Edits to a minibinder against a YjbQ family protein

Target sequence: MKTLTVKTSSREELIDITDEVEKAVRDSGIKNGVCYLYVPHTTAGITINEGADPSVKKDIINALKKIAPYGAGYLHMEGNADSHIKTTLVGSSVNIFIENGNLILGQWQSIFFCEFDGPRTRKIYLKILKEEE

Starting binder: QTLEELIEEDEEELEILSLKISRLRRFLRNKIKEYREAASSGESSPQEIFAKLYRVFIIMARLREAIREFREVRRRNEEHIRQLSQ

In silico complex, binder last:
């Protein structure tokens, strides 16, 4: 299992980590299998969405802010309940097929680490299950 | 942090940036194709066609910035290698 480290620079941020994941798959030498990514945080998540047009990630952040506004009278006393809700909505894990040493992503897809309570140093666990020949 | 460690970190960063540049080139190629298909189909409004062309320029700008970043890290790496030889 490999740990990726992500340093975030603002409270809410979607970071394209596709290239770092591709490097980790390349470094593993595994040609066929499944890449599992898991975010072990309650205020950050992971998702797959369009990476070609940067306006898409901006729209996602703005829509999530409308769904779970900061400071909307939540019960969580630490004041970051919106961050927890956004994490629940986005999810904490993705899996991506590996074929011929390549991540199988659609032509517009990127892997986004989703920060909702930054800036922080965050972890992503990466595990590859190798396909039997 | 030693010079050897800094060089290794730069070389890893250069590899990641190379992957990013390759991926941005693929995004660019795909978006150009999408624009050309819209422009030739007769089913898209002029506004939709222009929006697709604008997105091509956005990806081009991202590619230029990634290339500038690659060159800067490469220059820094070459300086560290030169320092190590002293």

All structures and outcomes here were computed, and none was measured.

Variant 1. S18E+F27W was predicted to bind about as well as the starting design, which remained the parent. In the binder's first helix, W27 kept the packing of F27 against target G51, A52 and W108 and added a hydrogen bond to the target's Q107 backbone. Binder E34 also gained contact with target W108, while position 18 had no steady contact in either form. Why the added contacts brought no benefit was unclear.

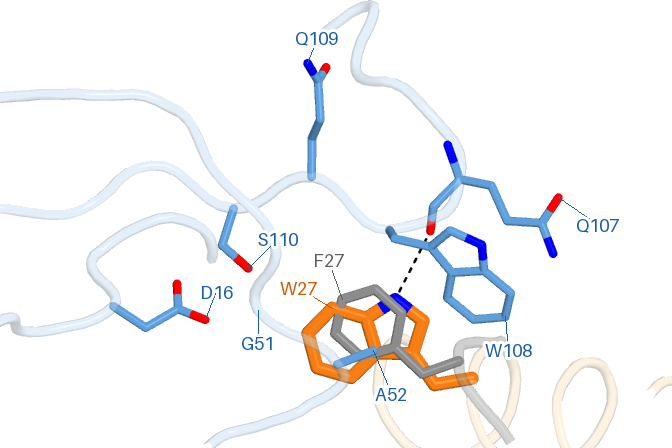
F27W near target G51, A52, Q107 and W108, with the old side chain gray, the new one orange and target residues blue. The close-ups each come from a single predicted structure, whose polar contacts are dashed; only those that persist from model to model count as bonds in the text.

Variant 2. The E15Q+L19G+R62T variant showed greatly reduced predicted binding and was dropped. No reliable complex was modelled. In the parent, E15 had formed a salt bridge with target R26, L19 had rested against target D19, E22, K23 and R26, and second-helix R62 had hydrogen-bonded to the target backbone at G51 and A52. Glycine removes side-chain packing and tends to destabilize helices, making L19G a plausible contributor.

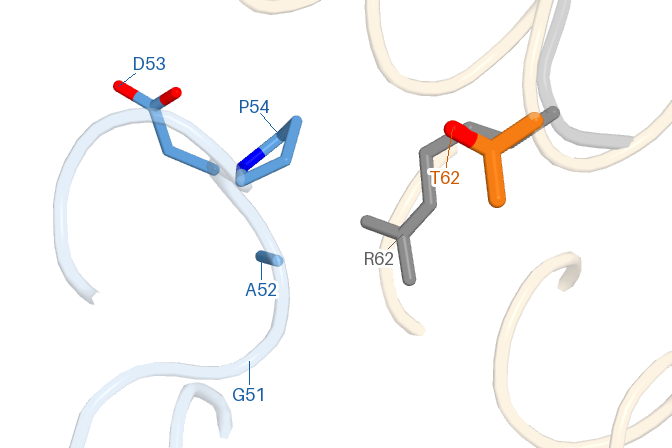
R62T, overlaid on the parent's pose, near target G51, A52 and P54.

Variant 3. Given K20R+F27W+K33A, the binder was expected to bind better, and this became the parent. Binder K20 had made a backbone hydrogen bond with target D19, whereas R20 formed salt bridges with target D19 and E20. W27 again bonded to the target's Q107 backbone, position 33 stayed without steady contact, and binder R62 stopped touching target P54. Since F27W had brought no net gain in variant 1, the new charge pairing was a likely, though unisolated, explanation.

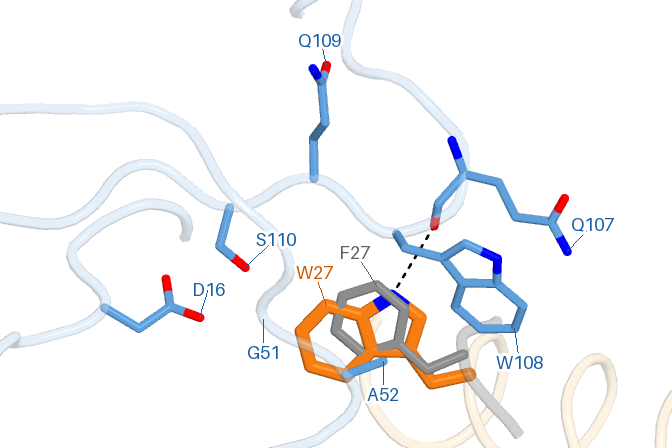
F27W beside target G51, A52, Q107 and W108.

Variant 4. The predicted affinity conferred by L19V+K31H+R62N trailed the parent's by a wide margin, so the edits were discarded. The binder's placement became uncertain. L19 had covered target D19, E22 and K23, K31 had leaned on target W108, and R62 had reached the target's G51–A52 backbone. Valine is shorter than leucine and less suited to a helix, so it may have filled that site poorly.

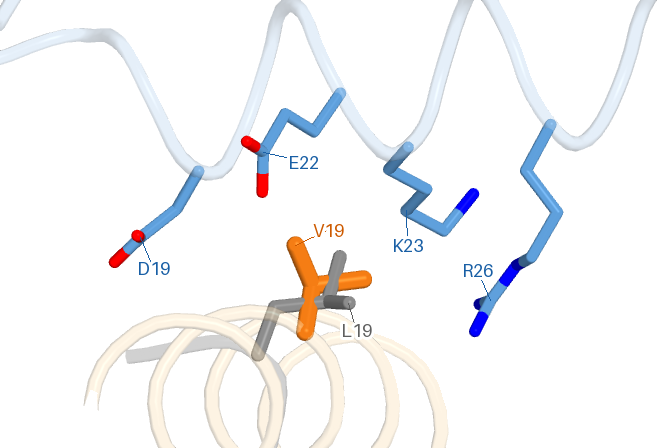
L19V beside target D19, E22, K23 and R26.

Variant 5. R20A+W27V+E34N — predicted call: far worse, with the parent retained. No dependable binding position emerged. Alanine could not reproduce R20's salt bridges to target D19 and E20, and valine lacked both the broad ring and the hydrogen-bond donor that W27 had presented to the target loops. E34 had only grazed target W108, so the first two edits seemed the likelier causes.

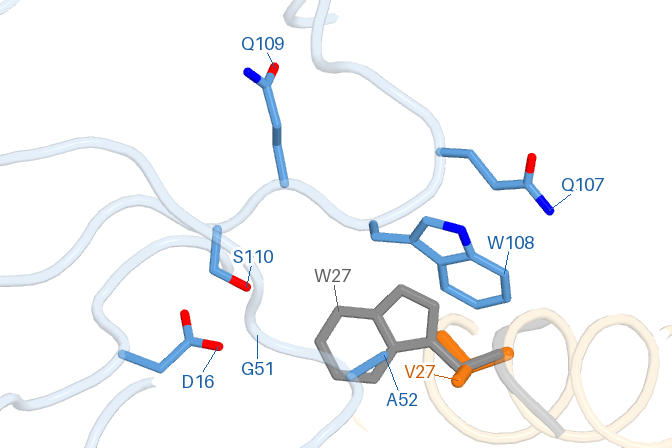
W27V, placed on the parent's pose, near target G51, A52, Q107 and W108.

Variant 6. Against the target, L6K+R20E+N30A made for a much weaker predicted binder and was set aside. The model could not dock it with confidence. R20E put a negative charge where arginine had paired with acidic target D19 and E20, which probably introduced repulsion. N30A shortened a side chain that had touched target W108, while L6 had made no lasting contact.

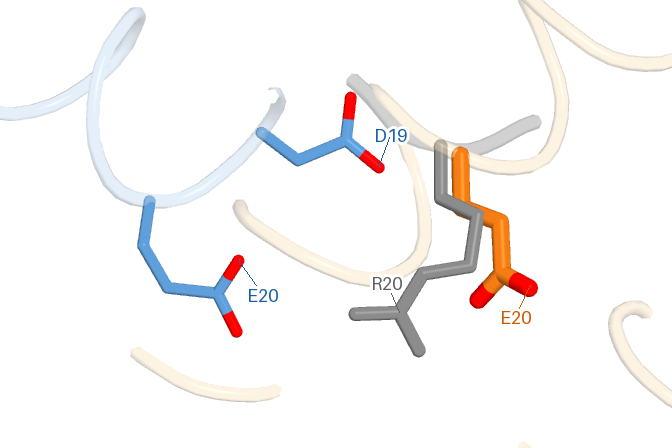
R20E next to target D19 and E20.

Variant 7. The prediction for R20E+N30D+E34V placed it far below the parent, which was kept. Again the complex was poorly defined. N30D added a charge beside target W108, and E34V replaced a residue at the fringe of that same ring. The reversal at binder position 20 had now failed with two sets of companions, strengthening the inference that the target's acidic pair disfavored glutamate.

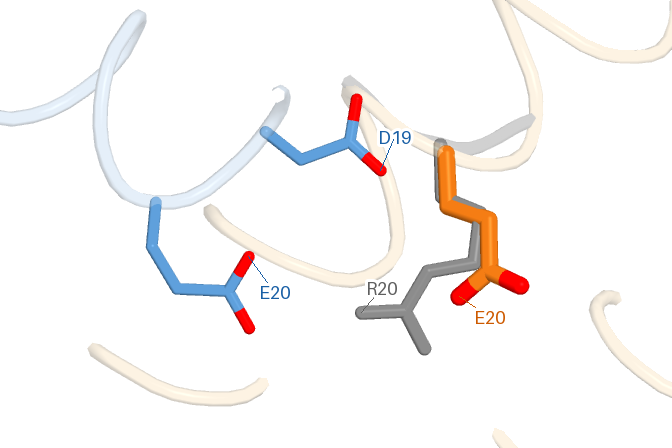
R20E, superimposed on the parent's pose, beside target D19 and E20.

Variant 8. The E12D+R20Y+R62M variant showed sharply lower modelled binding and was not carried forward. It found no convincing placement. E12D shortened a first-helix contact with target K23, and R62M removed the donors that had bonded to the target's G51–A52 backbone. Tyrosine offered bulk but no positive charge to target D19 and E20, consistent with a need for a basic residue at binder position 20.

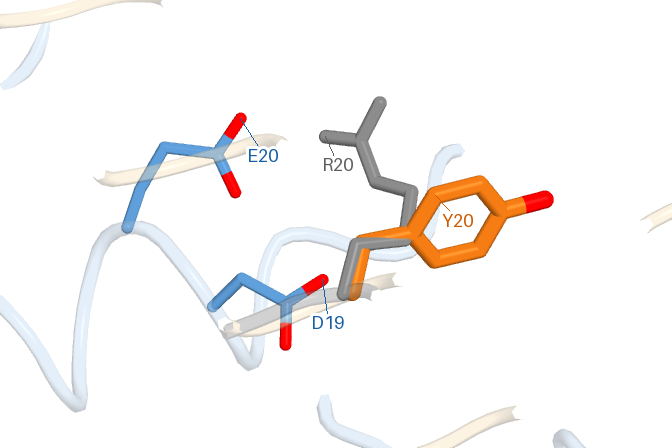
R20Y, laid onto the parent's pose, near target D19 and E20.

Variant 9. With L19D+N30V+I59V, the binder was expected to bind far worse, and the parent stood. No trustworthy interface was available to inspect. Aspartate replaced the leucine lying across target D19, E22 and K23, plausibly costing nonpolar packing and bringing like charges together. N30V changed a contact with target W108, and I59V trimmed a second-helix residue that had scarcely reached target A52.

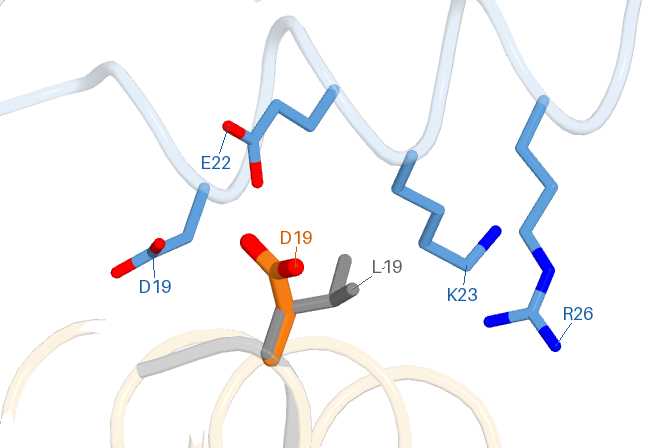
L19D, overlaid on the parent's pose, among target D19, E22, K23 and R26.

Variant 10. The computed affinity of E34L+R55H+R62M exceeded the parent's, and all three edits were adopted. L34 packed against target W108, which E34 had only brushed. H55 stayed against target D53, with a hydrogen bond replacing arginine's salt bridge. M62 gave up the bonds to the target backbone and settled on target P54, and binder I16 gained contact with target D19. Nonpolar side chains may have suited the tryptophan and proline rings, though no edit could be credited alone. R62M was evidently tolerable, pointing to its companions in variant 8.

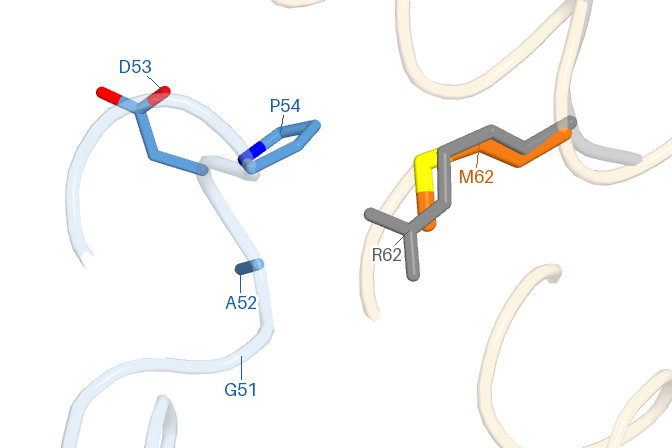
R62M beside target G51, A52, D53 and P54.

Variant 11. R23A+M62E — predicted call: much worse, and neither edit was kept. The binding arrangement became uncertain. First-helix R23 had formed salt bridges with target D16 and D19, packed against target T18 and hydrogen-bonded to target S110; alanine could replace little of this. M62E also put a negative charge by target P54, close to acidic D53. Either change could have been costly.

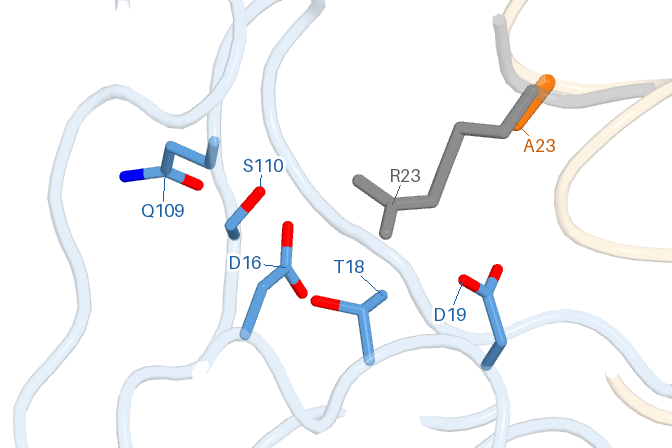
R23A, placed on the parent's pose, near target D16, T18, D19 and S110.

Variant 12. Against the target, E12D+L19V+R23L gave a far poorer predicted binder and was discarded. No credible complex formed in the model. Leucine at binder position 23 retained some bulk but could not pair with target D16 and D19 or bond to target S110. L19V again shortened the side chain spanning the target helix, and E12D altered a contact with target K23. Positions 19 and 23 seemed the likeliest sources of the loss.

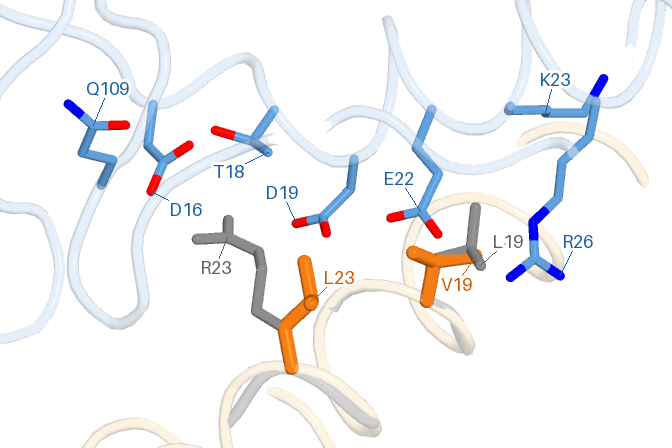
R23L and L19V, superimposed on the parent's pose, near target D16, T18, D19, E22, K23 and R26.

Variant 13. Modelling placed E15D+K31N below the parent, which was retained. D15 preserved E15's packing and salt bridge with target K23 and no longer lay close to the like-charged target D27. N31 still touched target W108 but lost the salt bridge that K31 had made with target E50 in this parent. The smaller, neutral residue at position 31 was the more apparent liability.

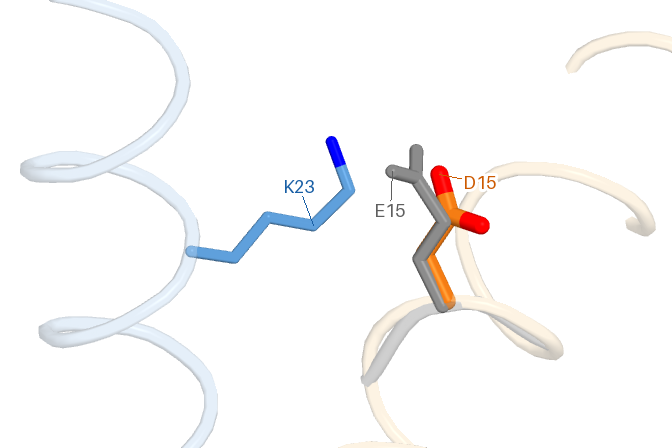
E15D beside target K23.

Variant 14. The E12D+E15D+K31Y variant showed essentially unchanged predicted binding, so the parent stayed. D12 added a salt bridge to its contact with target K23, and D15 kept its own while avoiding target D27. Y31 packed against target W108 without the salt bridge to target E50. That bridge was therefore not indispensable; the larger ring or the new pairing at D12 may have compensated.

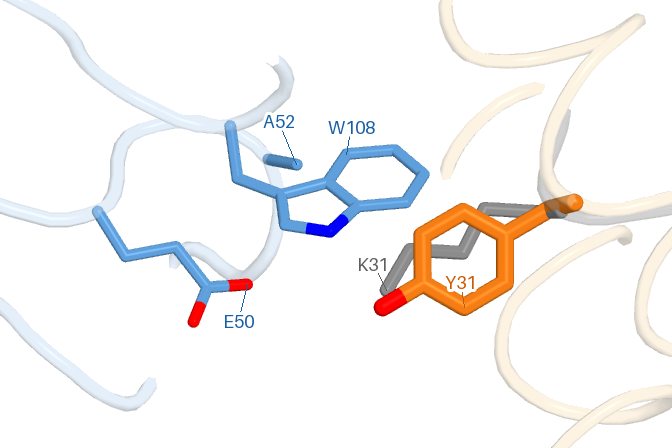
K31Y near target E50, A52 and W108.

Variant 15. Given E15D+N30I, the binder was predicted to bind better, and this became the parent. D15 again paired with target K23 without approaching target D27. I30 packed against both target Q107 and W108, where N30 had touched only W108, and binder I59 made firmer contact with target A52. E15D had appeared in two variants without net gain, so wider nonpolar coverage by I30 was the likelier, but unproven, cause.

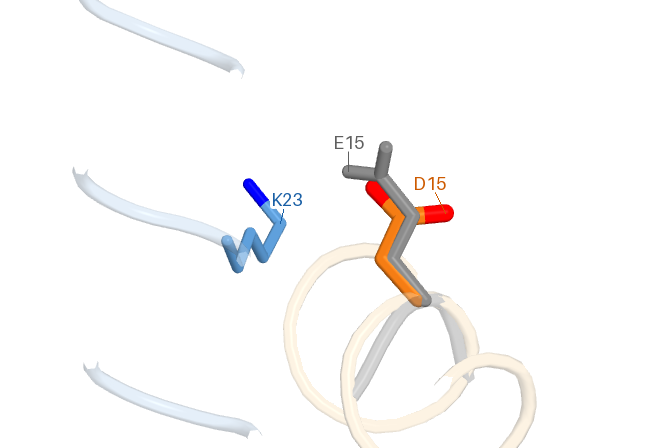
E15D next to target K23.

Variant 16. The expected affinity of E12D+D15F+I16F fell far short of the parent's, and the edits were dropped. The binder could not be positioned reliably. D15F removed a salt bridge with target K23, while I16F put a bulky ring where isoleucine had fitted against target D19, E20 and K23. Since E12D had been tolerated in variant 14, the two phenylalanines probably suited this charged helix poorly.

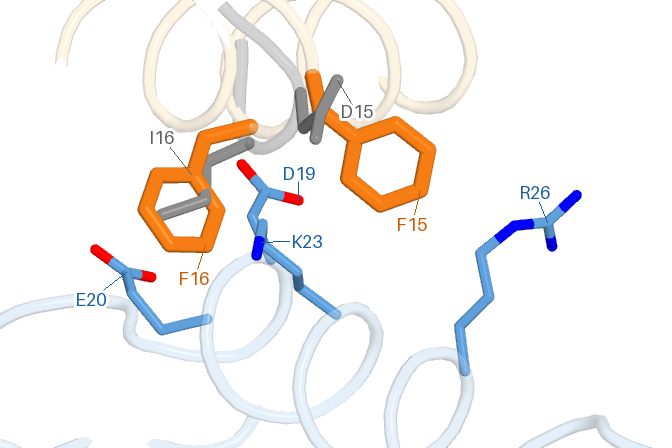
I16F and D15F near target D19, E20, K23 and R26.

The best design was variant 15, carrying E15D+K20R+F27W+N30I+K33A+E34L+R55H+R62M. It had a confidently modelled interface and was predicted to bind far better than the start.

Final binder: QTLEELIEEDEEELDILSLRISRLRRWLRIKIALYREAASSGESSPQEIFAKLYHVFIIMAMLREAIREFREVRRRNEEHIRQLSQ

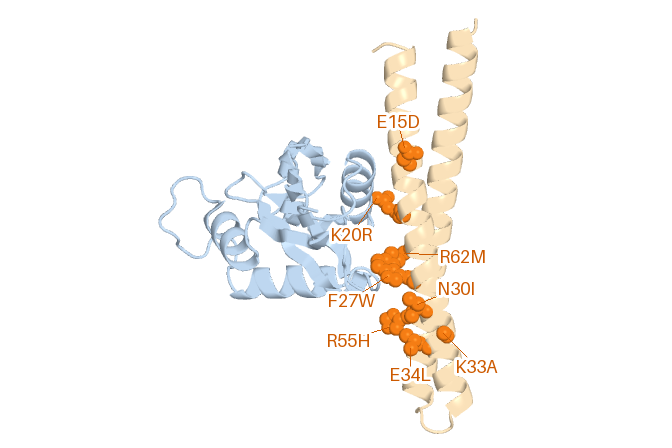
The final complex, with the target pale blue, the binder pale orange and side chains that differ from the start as orange spheres.

For this target, the predictions favored matched charges along one part of the interface and ring packing along the other, although every variant combined edits. On the charged side, they favored binder R20 and R23 facing the acidic patch around target D19, acidic residues at binder positions 12 and 15 facing target K23, and aliphatic I16 and L19 lying against the target helix. At the target loops, they favored a large aromatic at binder position 27, with I30, L34 and a long or aromatic residue at 31 around target W108. From the second helix, H55 met target D53, I58 and M62 covered target P54, and I59 touched target A52.

The predictions argued against removing the positive charge at binder position 20 or 23, shortening L19 or W27, placing phenylalanines at 15 and 16, or putting a short polar or acidic residue at 62. Every variant containing such a change lost its reliably modelled interface.